# Fitting an antibody Fv to a RelE/ParE family toxin

This site asks a binder to cover hydrocarbon and satisfy charge at the same time. On the target, a type II toxin-antitoxin system RelE/ParE family toxin from Bacillales, a largely helical surface mixes aliphatic side chains with arginines and glutamates, which are costly to bury without partners. All structures here are models, and all effects on binding are computed from them rather than measured.

Target: MVKIKWSLPAVKDLEEKCTYIAQDSNEYARMFAQRIIETIESVAVFPLSGRVAPEMKNETIGEKIYSNYRIIYQINNENIEIVRIIHNARELSKLDQ

Starting Fv: VH: EVQLQESGAELMKPGASVKISCKATGYTSTVYPIEWIKQRPGHSLEWIGEIILLFSFTYYNEKVKGKVTFTADASSNTAYMQLSSLTSEDSAVYYCARLLNGSNYWGQGTTLTVSS VL: DIELTQSPATLSVTPGDSVSLSCRASQSVNNRLHWYQQKSHESPRLLIKYASTLDSGIPSRFSGSGSGTDFTLSINSVETEDFGVYFCQQDYGFIPTFGGGTKLDIK

Computed backbone of the complex, before any changes:
Amino acid sequence: MVKIKWSLPAVKDLEEKCTYIAQDSNEYARMFAQRIIETIESVAVFPLSGRVAPEMKNETIGEKIYSNYRIIYQINNENIEIVRIIHNARELSKLDQ
Amino acid sequence: EVQLQESGAELMKPGASVKISCKATGYTSTVYPIEWIKQRPGHSLEWIGEIILLFSFTYYNEKVKGKVTFTADASSNTAYMQLSSLTSEDSAVYYCARLLNGSNYWGQGTTLTVSS
Amino acid sequence: DIELTQSPATLSVTPGDSVSLSCRASQSVNNRLHWYQQKSHESPRLLIKYASTLDSGIPSRFSGSGSGTDFTLSINSVETEDFGVYFCQQDYGFIPTFGGGTKLDIK
């Protein structure tokens, strides 16, 4: 099992999504946070279980899907870094700009 | 790996307030929730709620609304639970834990005794 | 909230006996049902996660089965170290809940 490291953008993404959902439902905001973290921990067990982010075309950048969200991560030698948590319809290429 | 260390036992009078701490070590990230669980003598476990340390996102069990307040100090990886207006029904062992993914990280428990 | 009902409340056995402990949920929790052991004056210890997966370091005489609403923890050939209280816990609903526990006593 590799260690998980959270980038500052990914932390901010999680906080913003939780805050947005909580405007309508604290229950769903809690559940969302739990399921996102749970999905991320599954990557620590099987780092190659995700797929290559199609728009990045880079084997060290993977993604996992939860609901309508994409969890973008970088596979490093000693850890996996969570890079972003973005809505499924959002293009990853906007992260580079 | 992950270790959760709670503050020591407390003996309190009715009507007082108490603050229990839970320090997490062995983690590289504070986005994981610290959960709080109450166990009265001879009773089962009751989930009180949680806080995500890094941005202080809180969720409380409806049953404890108004009794309990969570705070955090992300720089020291420490969560706090404050219990107010203590009664004898608040006498219990209080655990901090991480139950996510069926995890096995529990503090040693903090015994709170509220004298009658 | 999802209620978990454990039975029996107390089970008295002789070491070497095989036993089964029941946990029933008030609504489906799929496989999100976990089993803990708690000995006197100790924190709970995770035994089984996701209904049937042994946690690391747990003896193979422990096993879990079930899905949905009906779950069973089995101990094949009880050892003296196994006496204590057993709790089921679900995390499918909006909040986690625990069963009332089954006390495993020596006969």
């Amino acid at each position: 099992m590799v260690k998980i490291k959270w980038s500052l953008p990914a932390v901010k993404d999680l906080e913003e999504k939780c805050t947005y959902i909580a405007q309508d439902s604290n229950e769903y905001a809690r559940m969302f946070a739990q399921r996102i973290i749970e999905t991320i921990e599954s990557v620590a067990v099987f780092p190659l279980s995700g797929r290559v982010a199609p728009e990045m075309k880079n084997e060290t950048i993977g993604e996992k899907i939860y609901s309508n969200y994409r969890i973008i991560y970088q596979i490093n030698n000693e850890n996996i870094e969570i890079v972003r948590i973005i809505h499924n319809a959002r293009e990853l290429s906007k992260l580079d700009q | 790996e992950v270790q959760l260390q709670e503050s020591g036992a407390e003996l309190m009078k009715p009507g007082a307030s108490v603050k229990i701490s839970c320090k997490a070590t062995g983690y590289t990230s504070t986005v994981y929730p610290i959960e709080w669980i109450k166990q009265r003598p001879g009773h089962s476990l009751e989930w009180i709620g949680e806080i995500i340390l890094l941005f202080s996102f809180t969720y409380y069990n409806e049953k404890v609304k108004g009794k309990v307040t969570f705070t955090a100090d992300a720089s020291s990886n420490t969560a706090y639970m404050q219990l107010s207006s203590l009664t004898s029904e608040d006498s219990a062992v209080y655990y901090c834990a991480r139950l996510l993914n069926g995890s096995n990280y529990w503090g040693q428990g903090t015994t709170l005794t509220v004298s009658s | 909230d999802i209620e978990l009902t454990q039975s029996p409340a107390t089970l008295s056995v002789t070491p070497g006996d095989s036993v089964s402990l029941s946990c029933r949920a008030s609504q489906s929790v799929n496989n999100r049902l976990h089993w803990y052991q708690q000995k006197s004056h100790e924190s709970p210890r995770l035994l089984i996660k996701y209904a049937s997966t042994l946690d690391s370091g747990i003896p193979s005489r422990f096993s879990g089965s079930g899905s949905g609403t009906d779950f069973t923890l089995s101990i094949n050939s009880v050892e003296t170290e196994d006496f204590g209280v057993y709790f089921c816990q679900q995390d499918y609903g909006f909040i986690p809940t625990f069963g009332g526990g089954t006390k495993l006593d020596i006969k």

Numbering is sequential along each chain. Binder residues carry VH or VL, and unprefixed residues belong to the target. At the outset, VH E35 and VH E50 form salt bridges with R30, VH R98 with E41, and VL R32 with E38.

## 1. VH Y59N

VH Y59N, in CDR-H2, comes out behind the starting design in the prediction. The tyrosine lies against N26, E27 and R30, whereas the asparagine variant cannot be placed reliably on the target. A short amide probably cannot replace the ring's broad surface. The starting design remains the current lead.

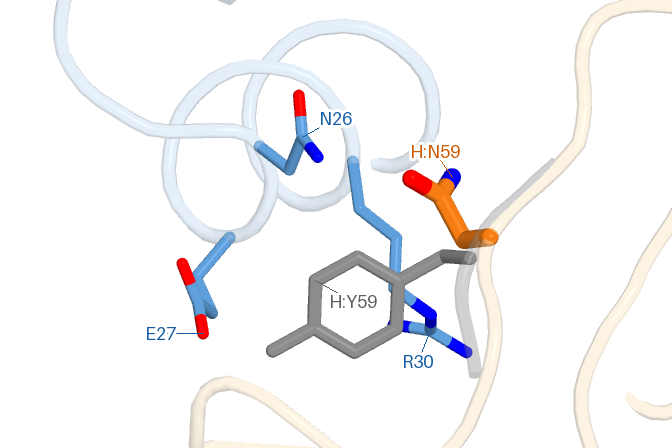
VH Y59N beside target N26, E27 and R30, with the old side chain gray, the new one orange and target residues blue. Here and below, any dashes link polar atoms that lie close in one sampled model; the description keeps to bonds found in a majority of the models.

## 2. VH P33L

VH P33L is expected to help and becomes the current lead. Both proline and leucine at this CDR-H1 position only graze Q34 and I37, while VH V31 loses its packing on V11 and VH Y32 its packing on I37. These contacts do not explain the gain, though removing proline may let the backbone settle differently.

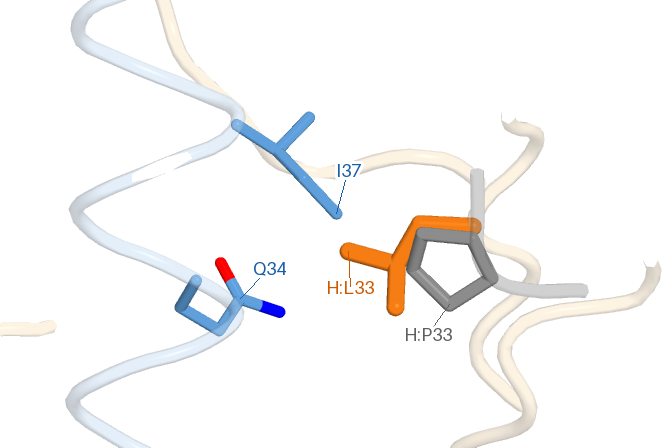
VH P33L near target Q34 and I37.

## 3. VH S29P

Predicted affinity is about level with VH S29P, so serine stays. Its hydrogen bond from CDR-H1 to W6 gives way to proline packing on I4, apparently an even trade along this target strand.

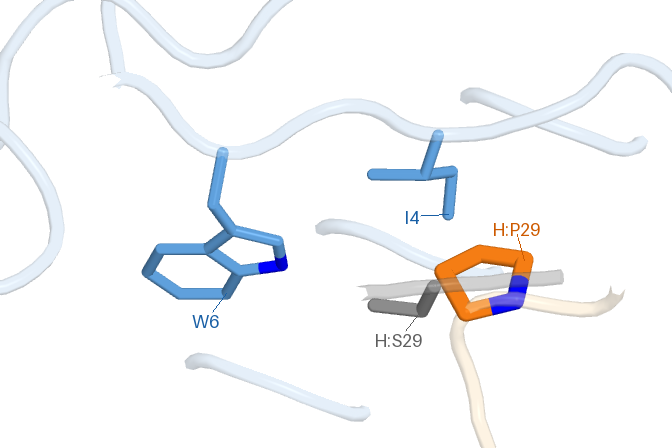
VH S29P with target I4 and W6.

## 4. VL D55N

VL D55N makes no real difference in silico and is set aside. Neither residue keeps a steady hold on the target, so removing this CDR-L2 charge presumably leaves the interface undisturbed.

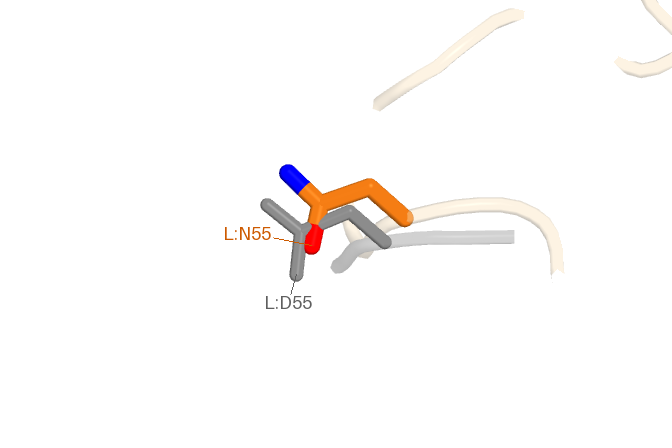
VL D55N, with no target residue close enough to draw.

## 5. VL Y92W/I95A

The CDR-L3 pair VL Y92W/I95A underperforms in silico and is dropped. Before and after, VL position 92 only brushes M31 and R35, and VL position 95 only brushes R30. Elsewhere, VH Y59 shifts from E27 to A29, VH F57 picks up E15, and VH E35 gains a hydrogen bond to Q34. The contacts offer no clear cause, and neither change can be blamed alone.

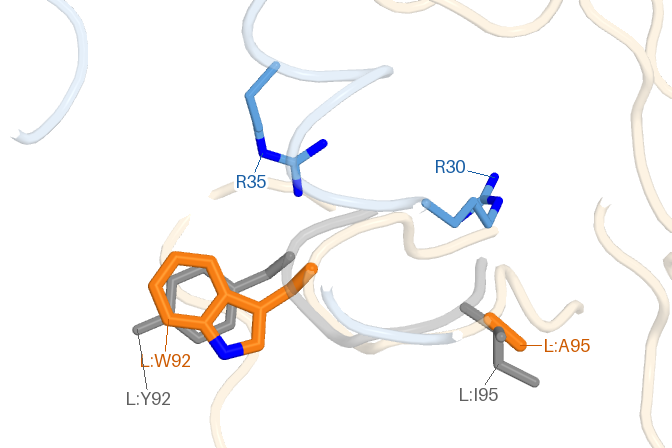
VL Y92W/I95A near target R30 and R35.

## 6. VH S29V with VL G93A

Together, VH S29V and VL G93A are expected to hurt, and the current lead stands. Valine trades the W6 hydrogen bond for packing on I4, while alanine, like glycine, makes only glancing contact with R30 and M31. Proline made the same trade harmlessly in step 3, which casts suspicion on losing the flexible CDR-L3 glycine, but neither change is tested separately.

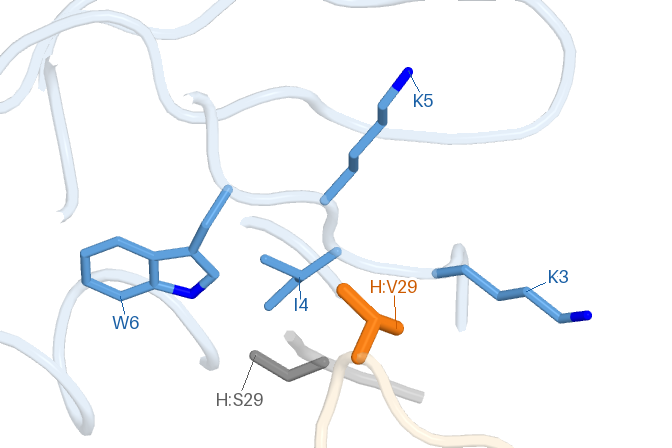
VH S29V beside target K3, I4, K5 and W6.

## 7. VH L100T

VH L100T draws level in the prediction and is not kept. The CDR-H3 leucine rests on Q34, I37 and E38, but the smaller threonine merely skims E41. VL R32 gains packing on R35, which may compensate, or the leucine may contribute less than its contacts suggest.

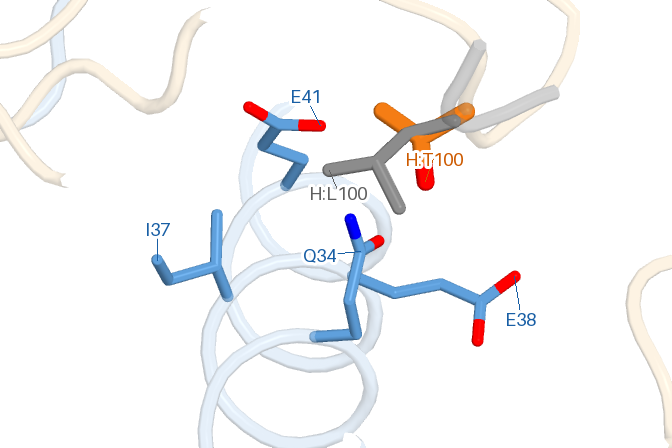
VH L100T among target Q34, I37, E38 and E41.

## 8. VH F55I

With VH F55I, predicted affinity is essentially unchanged, and phenylalanine stays. Isoleucine gives up V11 but keeps L14 and E15, suggesting that this CDR-H2 position can cover the helix without an aromatic ring.

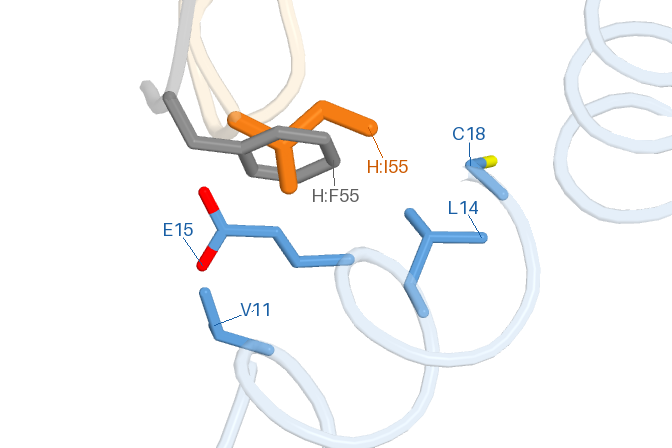
VH F55I facing target V11, L14, E15 and C18.

## 9. VH F57Y

Predicted affinity is lower for VH F57Y, which is discarded. The CDR-H2 phenylalanine sits on C18 and A29, while tyrosine keeps only C18. The added hydroxyl may be awkward to fit or desolvate in this fairly nonpolar spot, nudging the ring off A29.

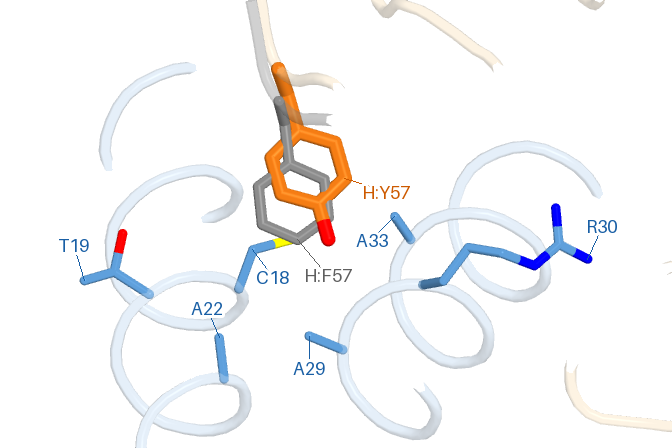
VH F57Y amid target residues including C18, A29, R30 and A33.

## 10. VH T28F/N101P

VH T28F/N101P outperforms the current lead in silico and replaces it. In CDR-H1, threonine packed on K3 and made a main-chain hydrogen bond with I4, yet phenylalanine has no persistent target contact. In CDR-H3, proline is as marginal to E38 as asparagine was. The new contacts lie elsewhere: VH S103 hydrogen-bonds to E41, and VL R32 packs on R35. Proline might be organizing CDR-H3, but the credit belongs to the pair.

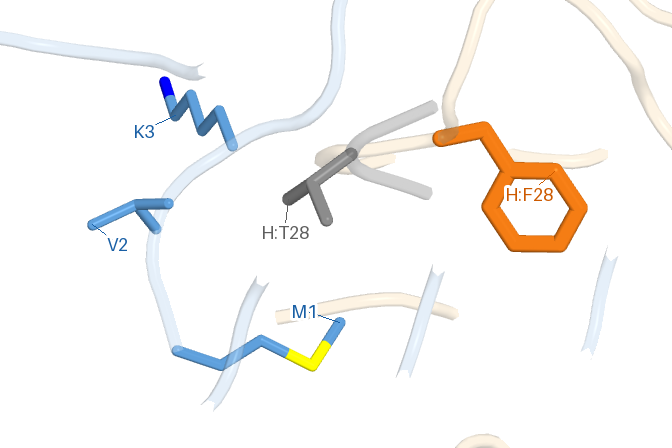
VH T28F near target M1, V2 and K3.

## 11. VH Y27H/Y59R

VH Y27H/Y59R falls far behind in the prediction and is abandoned. VH Y27, in CDR-H1, had only light contact with K3, while VH Y59 covered N26, E27 and R30. The variant has no dependable pose, so its contacts are unknown. As in step 1, losing the VH Y59 ring is a plausible cause, perhaps worsened by putting arginine near R30, although the histidine may also contribute.

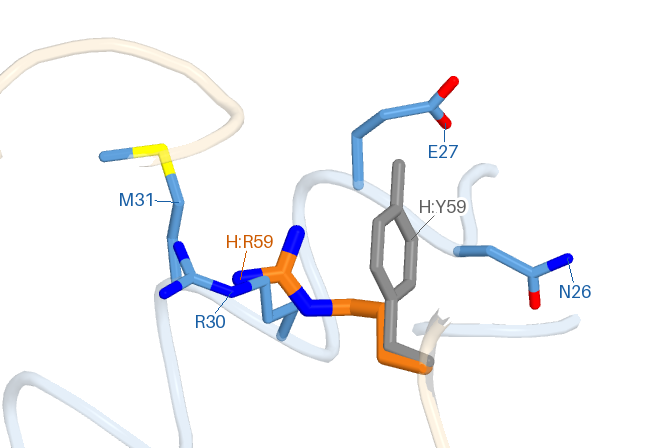
VH Y59R laid onto the earlier design's pose, with target N26, E27, R30 and M31.

## 12. VH F55W

VH F55W is expected neither to help nor to hurt, and the current lead is retained. The indole keeps L14 and E15 and reaches C18. New packing also joins VH V31 to L14, VH L100 to Q34 and VL Y50 to E38. As with isoleucine, covering L14 and E15 seems sufficient here.

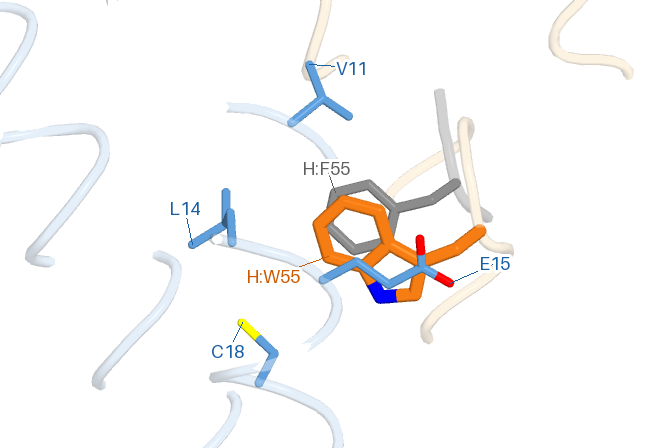
VH F55W against target V11, L14, E15 and C18.

## 13. VH G102L

Predicted affinity is higher with VH G102L, which is carried forward as the current lead. Glycine scarcely reached E41, but leucine extends from CDR-H3 across E41, S42 and V45, and VL Y50 gains packing on E38. The likely benefit is burial of exposed helix surface, including the valine and the glutamate's methylenes.

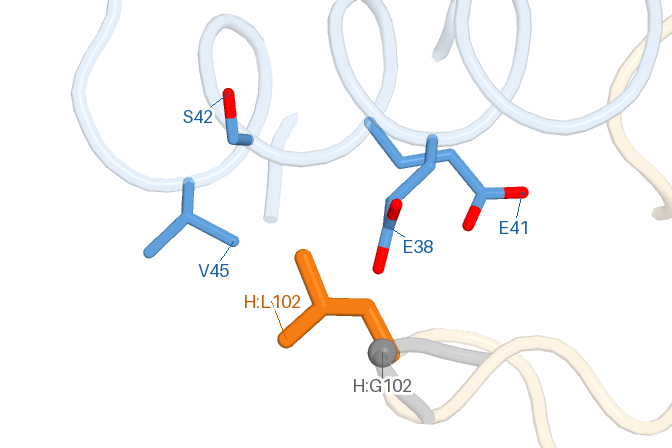
VH G102L with target E38, E41, S42 and V45.

## 14. VH T30P

VH T30P performs much like the current lead in silico and is left out. The CDR-H1 threonine lightly touches I4 and W6, while proline packs on W6. Proline often suits an indole face, but this contact evidently adds little overall.

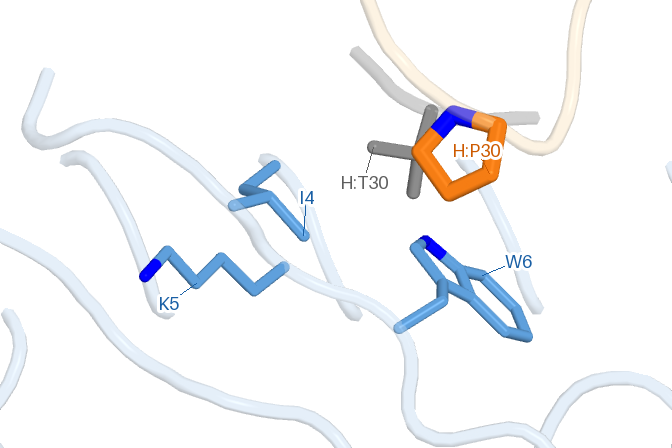
VH T30P alongside target I4, K5 and W6.

## 15. VH S29P

On this background, VH S29P again ties in the prediction and is not adopted. Serine now only grazes I4, and proline rests on M1. A contact with the probably mobile N-terminus may be worth little.

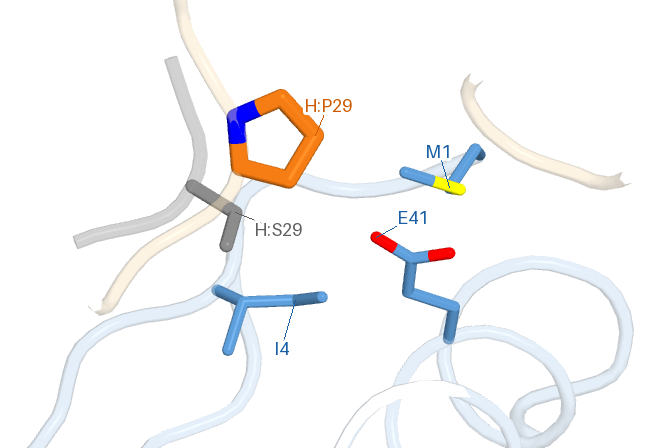
VH S29P with target M1, I4 and E41.

## 16. VH F55W

Repeated with VH L102 present, VH F55W leaves predicted affinity about where it was, so phenylalanine remains. Tryptophan once more adds C18 to L14 and E15, reinforcing the inference that extra bulk here is tolerated but unrewarded.

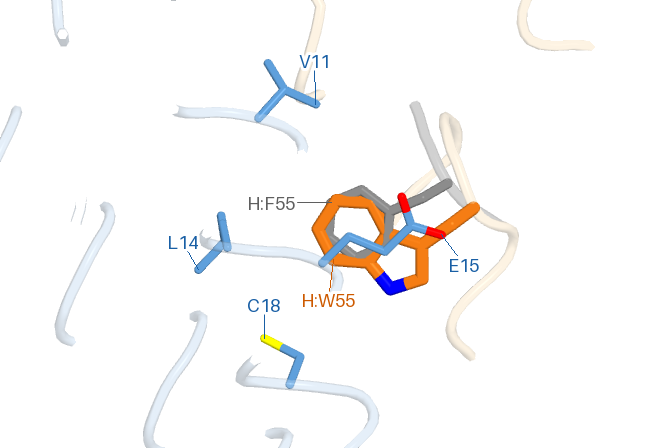
VH F55W beside target V11, L14, E15 and C18.

## What this target wants from a binder

The best design comes from step 13 and carries VH T28F/P33L/N101P/G102L, with VL unchanged. It comes out far ahead of the start in the prediction, with a confidently modelled interface.

Final Fv: VH: EVQLQESGAELMKPGASVKISCKATGYFSTVYLIEWIKQRPGHSLEWIGEIILLFSFTYYNEKVKGKVTFTADASSNTAYMQLSSLTSEDSAVYYCARLLPLSNYWGQGTTLTVSS VL: DIELTQSPATLSVTPGDSVSLSCRASQSVNNRLHWYQQKSHESPRLLIKYASTLDSGIPSRFSGSGSGTDFTLSINSVETEDFGVYFCQQDYGFIPTFGGGTKLDIK

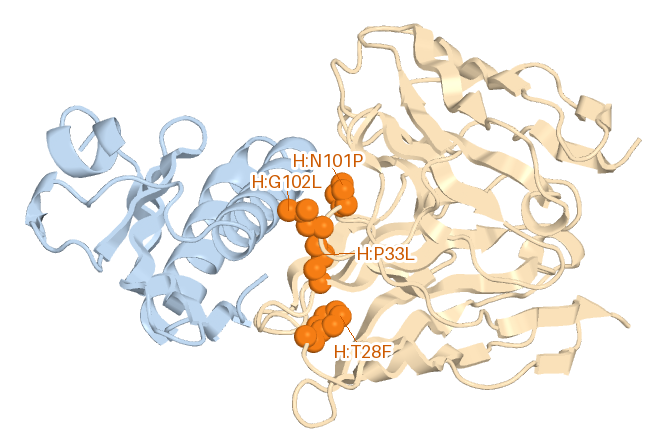
The whole final complex, with the target pale blue, the binder pale orange and side chains that differ from the start as orange spheres.

The predictions favor pairing the target's charges and surrounding them with hydrophobic packing. R30 meets the carboxylates of VH E35 and VH E50, with VH W47 and VL P96 against it. E41 takes VH R98 and the VH S103 hydroxyl, and E38 takes VL R32 and VL Y50. VL F94 covers E27, Y28 and M31. None of these binder residues was varied, so their importance is inferred from the models.

Among tested positions, the predictions favor tyrosine at VH 59 over N26, E27 and R30, phenylalanine at VH 57 by A29, and leucine at VH 102 across E41, S42 and V45. They also favor leucine at VH 33, which finally packs on I37, and VH T28F/N101P as a pair. VH 55 accepts hydrophobes of varied size, VH 100 tolerates threonine, and proline at VH 29 or VH 30 gains nothing.

They argue against a short polar residue at VH 59, a hydroxyl on the VH 57 ring, and the combinations VH Y27H/Y59R, VL Y92W/I95A, and VH S29V with VL G93A.